Scientist: The target is an SRPBCC domain-containing protein from Pseudomonadota, with this sequence: MARMIETAVLIQAVPSRVWSVLMAFDAYPSWNPFIRSIAGEKRVGGKLEVVIALPGGKPQTFRPVVTEFVPERRFCWRGSLPIPGLFTGEHRFVLSAEGANTRFTQSEAFSGLLVPFVGGILVATERGFGAMNAELKAQVENR

The starting minibinder is: MTDAEKQKLLYAQFSEYFSLRSDIYTQDDVRDFNSFVDILFENKASRAVDVLIAVLKSYIRKLQ

Predicted structure:
């Protein structure tokens, strides 16, 4: 079973400016309401430690692996439950130039046996993406 | 079973399953699983909890 969540926001800055904020991992705790912290290797196969809080929820730590890293364009990672086939999330940041602006798309593809039973969590995750998108826009545009 | 009893059961089942498969699982795997379980209970995903309990019971029995 598979489900996809996709959100987007238009940011009035060029992709390199948006990317620099996204790559400033040490600053995430100061602005990001969803990804409360992030650390690790910024390369394909690199290991991350990501602390995520769903709206109204407690921060939880996950250790995904980077699957795509294309500077100023794409940053993607994959996390799975340790038992195969139960639950996998593929998280994606995509930057698309639109004139002098950037369209930032944040998405996640969920797959596995548990997906049909966690719809409320998927909705909460989508809301978390929206909150992050708004704060990223503010962070970039307020310099 | 109450939600509290199910949660305790899940943690115990994972502890048992990981000890039987310590050849492939790490303490980080246990922490990540526990993080996911906490999210399930915080969001009242009771059907996902029931599925997970049944799956773990089956996997443990296959190893015994």
């Amino acid at each position: 079973m598979a489900r996809m969540i996709e959100t987007a926001v238009l940011i009035q800055a060029v992709p390199s400016r948006v990317w620099s904020v996204l790559m400033a991992f040490d600053a995430y705790p100061s602005w990001n309401p969803f990804i409360r912290s992030i650390a690790g290797e910024k390369r394909v196969g690199g290991k991350l430690e990501v602390v995520i809080a769903l709206p109204g929820g407690k921060p939880q730590t996950f250790r995904p692996v980077v699957t795509e890293f294309v500077p100023e364009r794409r940053f993607c990672w994959r996390g799975s439950l340790p038992i195969p086939g139960l639950f996998t999330g593929e998280h994606r940041f995509v930057l698309s130039a639109e004139g002098a602006n950037t369209r930032f798309t944040q998405s996640e593809a969920f797959s596995g046996l548990l997906v049909p039973f966690v719809g409320g969590i998927l909705v909460a995750t989508e809301r978390g993406f929206g909150a992050m998108n708004a704060e990223l826009k503010a962070q970039v545009e307020n310099r | 079973m109450t939600d509290a009893e199910k949660q305790k059961l899940l943690y115990a089942q994972f502890s048992e399953y990981f000890s039987l498969r310590s050849d492939i699982y790490t303490q980080d795997d246990v922490r990540d699983f526990n993080s996911f379980v906490d999210i399930l209970f915080e969001n009242k995903a009771s059907r996902a909890v029931d599925v997970l309990i049944a799956v773990l019971k089956s996997y443990i029995r296959k190893l015994q």

Colleague: Every structure here is a computed model of binder and target, and every outcome is predicted rather than measured.

Scientist: What happens with F36->I and N43->W in the binder's second helix? F36 rests against target L81, F87 and L114, and N43 against target I121.

Colleague: Predicted affinity is about the same, so neither mutation is kept. I36 touches target F62 and L81, while W43 spreads over target L54, P55, I121 and A124. A loss at one site might offset a gain at the other.

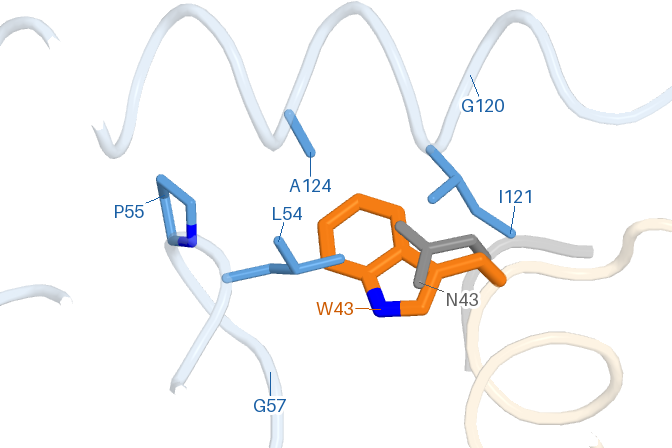
N43->W is shown with the old side chain gray, the new one orange, and target L54, P55, G57, G120, I121 and A124 blue. Here and below, any dashes link polar atoms that lie close in one sampled model; the discussion ignores those that don't recur across predictions.

Scientist: Binder S35 touches target Q60 and F62, and hydrogen-bonds to Q60 and the T61 backbone. How does S35->Y fare?

Colleague: It scores far below the starting design. Y35 lies against target Q60 and T61 but makes neither hydrogen bond. The ring is probably too bulky to sit as close to this strand as serine does.

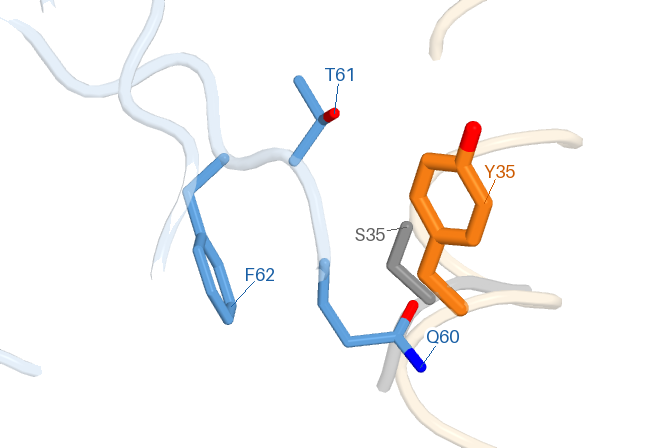
S35->Y is shown beside target Q60, T61 and F62.

Scientist: What about D32->I with L52->S? Binder D32 forms a salt bridge with target R63, and L52, in the third helix, grazes target L86 and L114.

Colleague: Predicted affinity is lower. I32 loses the salt bridge and only brushes the target, while S52 remains marginal. The missing charge is a plausible cause, though either mutation could contribute.

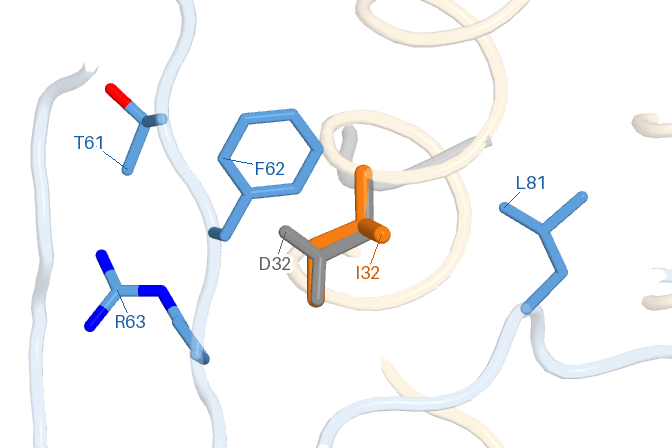
D32->I is shown with target T61, F62, R63 and L81.

Scientist: In a binder loop, A45 has only faint contact with target F117 and I121. What does A45->E do?

Colleague: This candidate scores level with the start and is set aside. E45 meets target V118 and I121 and hydrogen-bonds to the G120 and I121 backbone. Binder S35 and V51 lose contacts, which may cancel that gain.

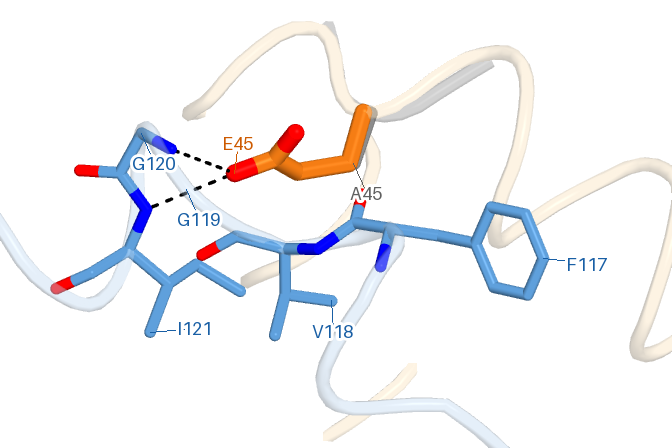
A45->E is shown alongside target F117 through I121.

Scientist: And D32->F alone, replacing the aspartate that pairs with target R63?

Colleague: That scores below the start. F32 reaches target F62, G79, S80 and L81, but the salt bridge is gone. Both hydrophobic replacements accompany a decline, suggesting that nonpolar contact here cannot replace the charge pair.

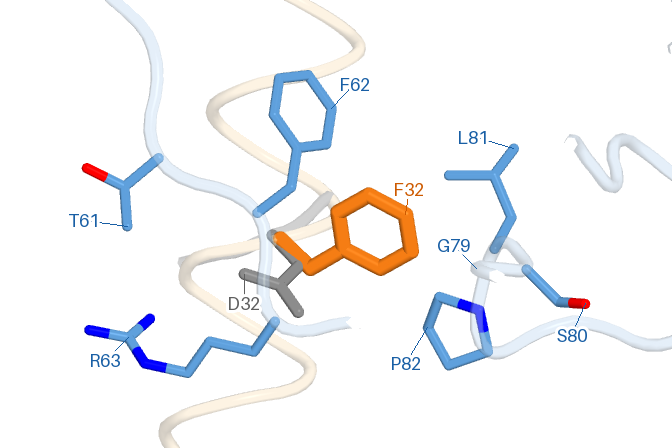
D32->F is shown with target T61 through R63 and G79 through P82.

Scientist: Suppose D32->E comes with F36->H, changing both the partner of target R63 and the ring against target L81, F87 and L114?

Colleague: Predicted affinity is far lower. E32 touches target F62 and R63 and bonds to the R63 backbone, without a salt bridge. H36 meets target F62 and L81 but loses F87 and L114. The longer acid may fit poorly, and polar histidine may be ill suited to a greasy patch, but the effects cannot be separated.

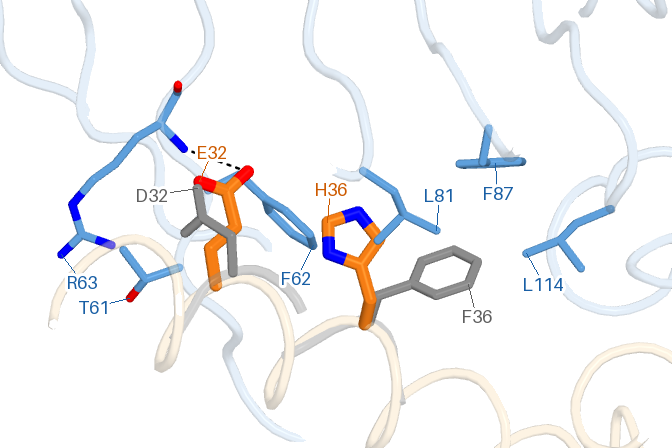
F36->H and D32->E are shown with target T61, F62, R63, L81, F87 and L114.

Scientist: Binder I39, in the second helix, sits among target Q60, F62 and I121. Where does I39->K land?

Colleague: Far below the start. K39 hydrogen-bonds to the backbone of target K58 but leaves F62, and binder S35 loses its hold on target T61 and F62. A charge in this largely nonpolar spot probably disturbs the neighboring fit.

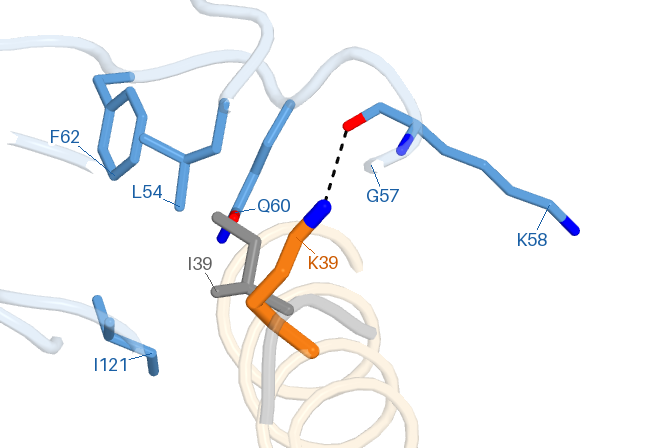
I39->K is shown among target L54, G57, K58, Q60, F62 and I121.

Scientist: How about F18->V with D38->N? F18, in the binder's first helix, leans on target P82, while D38, in the second, hardly reaches target Q60.

Colleague: Predicted affinity is higher, and this becomes the working design. V18 has no stable target contact. N38 hydrogen-bonds to target Q60, replacing binder S35 in that role, and binder D32 gains a bond to the backbone of target R63. The neutral amide may suit Q60 better, but neither mutation is tested alone.

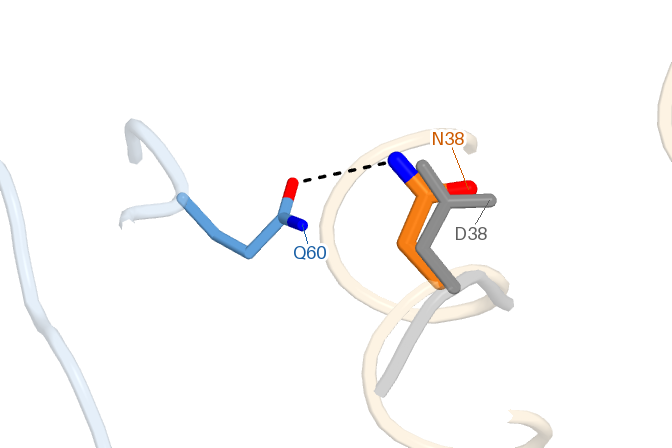
D38->N is shown next to target Q60.

Scientist: In that design, binder F33 in the second helix only skims target L81 and P82. What comes of F33->A?

Colleague: It scores above the working design and is carried forward. A33 has equally little contact, but its surroundings shift: binder F14 trades target I83 for L81, and binder Y17 and V18 meet target P82, while binder Y25 and D29 lose interactions there. Removing the ring may let the first helix settle against this target loop.

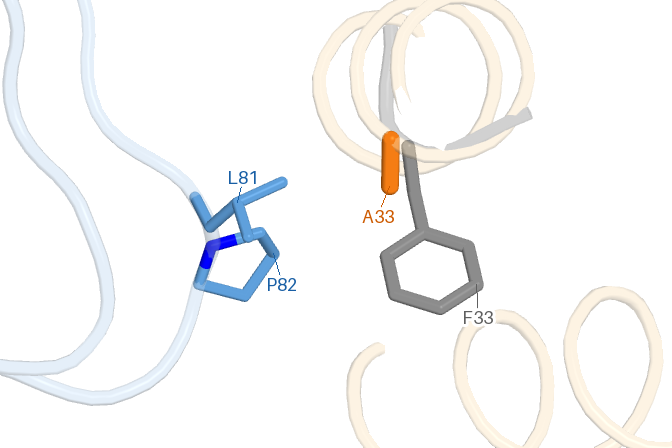
F33->A is shown with target L81 and P82.

Scientist: What does F36->L do to the binder's contact with target L81, F87 and L114?

Colleague: Predicted affinity hardly moves, so F36 stays. Leucine retains target L81 and F87, and binder V51 picks up target L113. Hydrophobic bulk seems to matter more here than an aromatic ring.

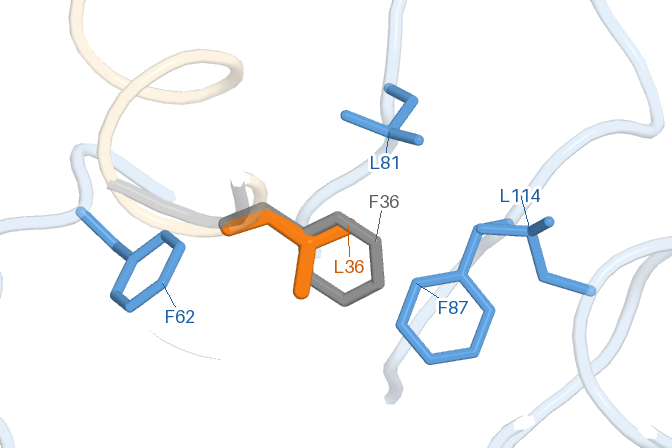
F36->L is shown among target F62, L81, F87 and L114.

Scientist: Binder R31, in the second helix, lies against target R63. Does R31->Y change anything?

Colleague: The candidate scores about even with the working design and is not kept. Y31 only grazes target R63, so the original contact probably contributes little.

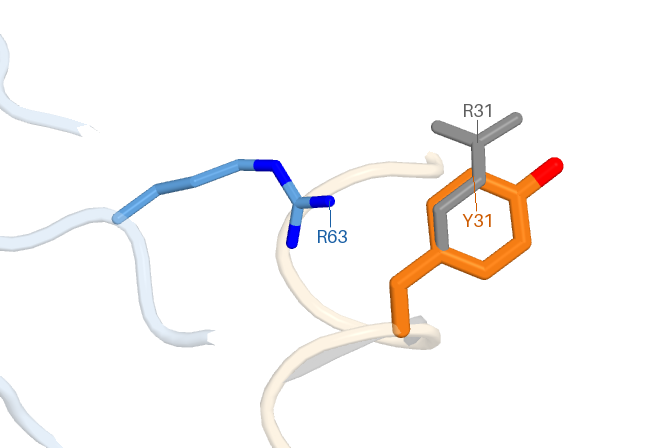
R31->Y is shown beside target R63.

Scientist: And E42->D with N43->F? In the second helix, E42 touches target G57 and bonds to the K58 backbone, while N43 touches target I121.

Colleague: There is no real change in predicted affinity, and neither is adopted. D42 preserves both interactions, and F43 covers target L54, G56, G57, I121 and A124. The contacts do not explain why that wider coverage earns nothing.

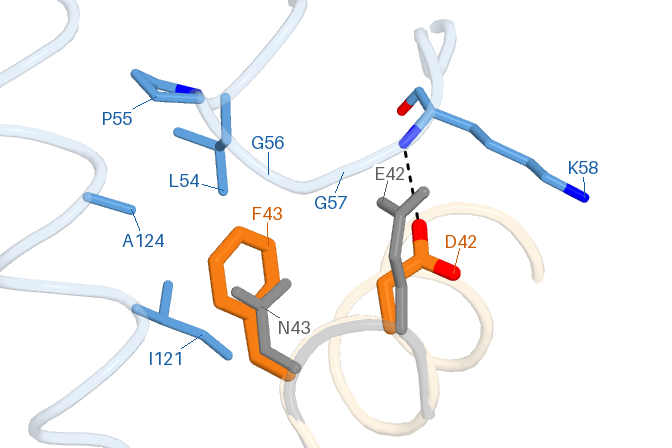
N43->F and E42->D are shown with target L54 through K58, I121 and A124.

Scientist: Binder A33 sits at the fringe of target L81 and P82, and binder L52 now rests on target L86. What about A33->K with L52->R?

Colleague: The pair scores far below the working design. The binder cannot be placed reliably, so there are no new contacts to interpret. Long, positively charged side chains may be unwelcome beside this hydrophobic loop, though either mutation could be responsible.

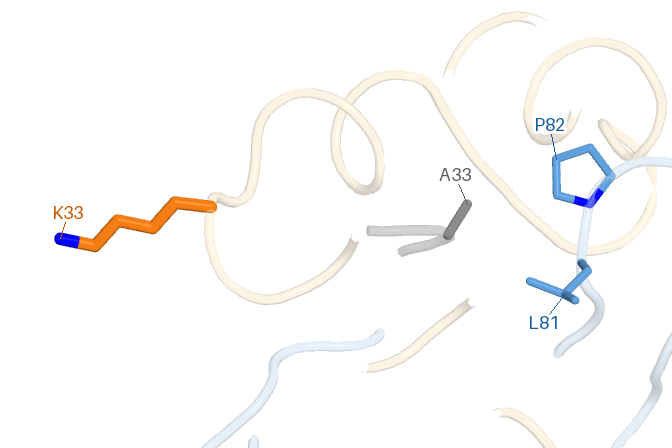
A33->K is shown near target L81 and P82, with the variant laid onto the working design's pose.

Scientist: What if R31->D reverses the charge of the binder residue lying against target R63?

Colleague: Predicted affinity is essentially unchanged, so R31 remains. D31 scarcely reaches target R63 and forms no salt bridge. An opposite charge probably helps only when it is positioned to pair.

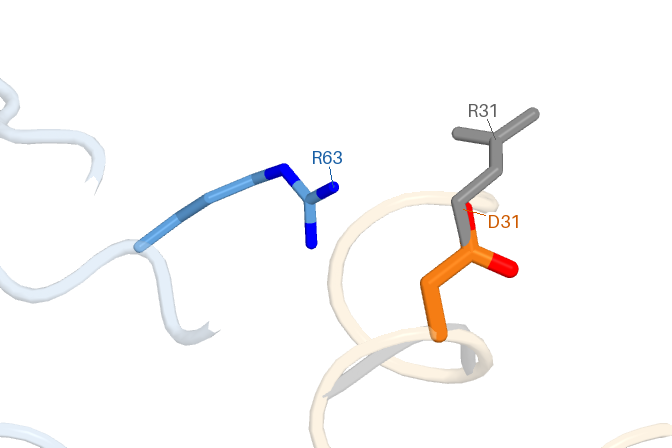
R31->D is shown with target R63.

Scientist: In the binder's first helix, F14 contacts target L81 and P82. How does F14->Y compare?

Colleague: It scores on a par with the working design and is left out. Y14 keeps target P82 and hydrogen-bonds to its backbone but loses L81, which may be an even trade.

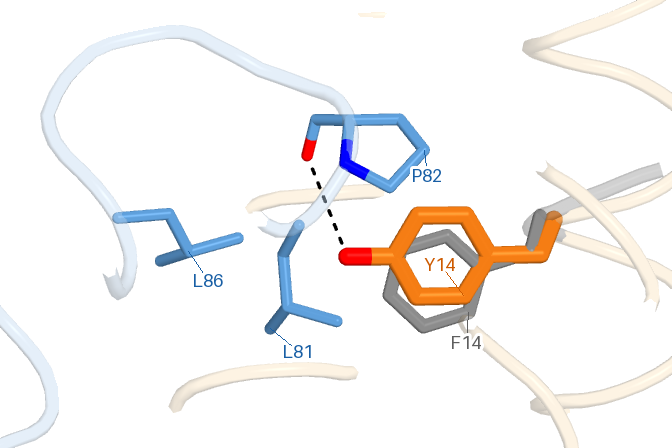
F14->Y is shown with target L81, P82 and L86.

Scientist: What about E42->D by itself, where the glutamate touches target G57 and bonds to the K58 backbone?

Colleague: Predicted affinity holds steady, and E42 stays. The shorter acid gives up target G57 but retains the backbone bond, so side-chain length appears to matter little here.

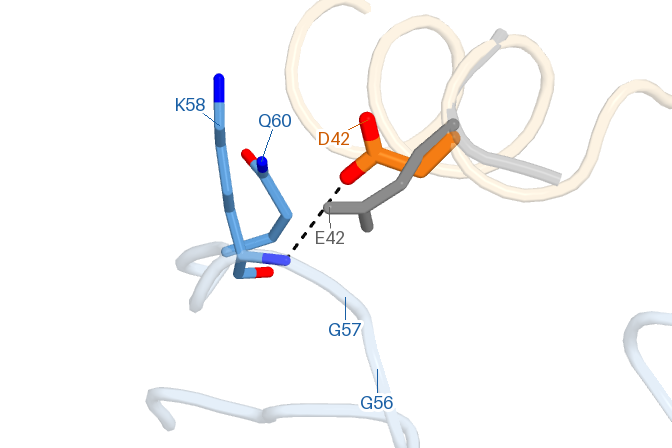
E42->D is shown beside target G56, G57, K58 and Q60.

Scientist: Binder D28, in the second helix, forms salt bridges with target K47 and R63. What follows from D28->E?

Colleague: It scores about the same and is not retained. E28 pairs with target K47 and still touches R63, though without that salt bridge. One charge pair may be enough at this position.

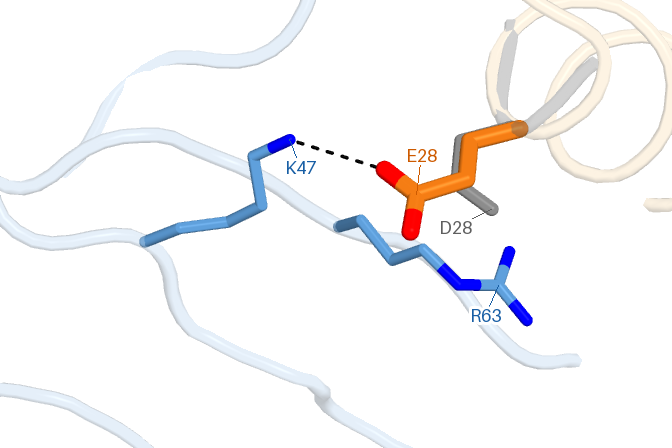
D28->E is shown with target K47 and R63.

Scientist: And A33->S with E42->R? Binder A33 lightly brushes target L81 and P82, while E42 contacts target G57 and the K58 backbone.

Colleague: Predicted affinity is similar, leaving the working design as it is. S33 remains peripheral. R42 lies along target G57 and K58, losing the backbone bond and bringing like charges together. That suggests a tolerant position, unless the serine compensates.

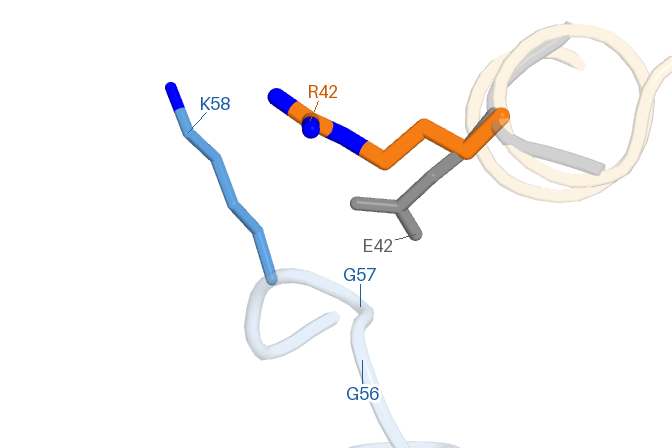
E42->R is shown alongside target G56, G57 and K58.

Scientist: Which candidate is best overall?

Colleague: The one carrying F18->V, F33->A and D38->N. Its predicted affinity is far higher than the start's, and its interface is modeled with confidence. Its sequence is: MTDAEKQKLLYAQFSEYVSLRSDIYTQDDVRDANSFVNILFENKASRAVDVLIAVLKSYIRKLQ

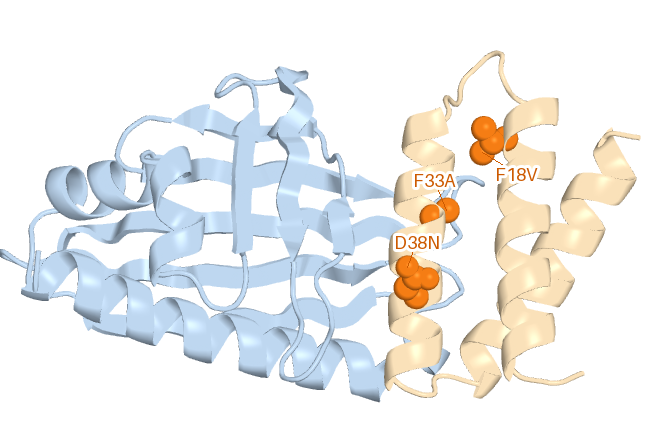
The whole complex is shown with the target pale blue, the binder pale orange, and side chains that differ from the start as orange spheres.

Scientist: What does this target want from a binder?

Colleague: The predictions favor a second helix fitted closely to the target's Q60 to R63 stretch. That means aspartate at binder position 32 to pair with target R63, a small hydrogen-bonding residue at 35, and a hydrophobic one at 39. Position 36 takes phenylalanine or leucine against target L81 and F87, and either acid at 28 can pair with target K47.

They also favor a small residue at binder position 33, and N38 together with V18. In that arrangement, binder F14, Y17, V18 and Y25 cover the target's L81 to I83 loop, while the third helix meets target I83, L86, L114 and F117.

The predictions argue against a bulky ring at 35, lysine at 39 and hydrophobic residues at 32, as well as E32 combined with H36, or K33 with R52. Positions 31, 42 and 43 appear tolerant, but the changes tried there bring no predicted gain, even when they touch more of the target.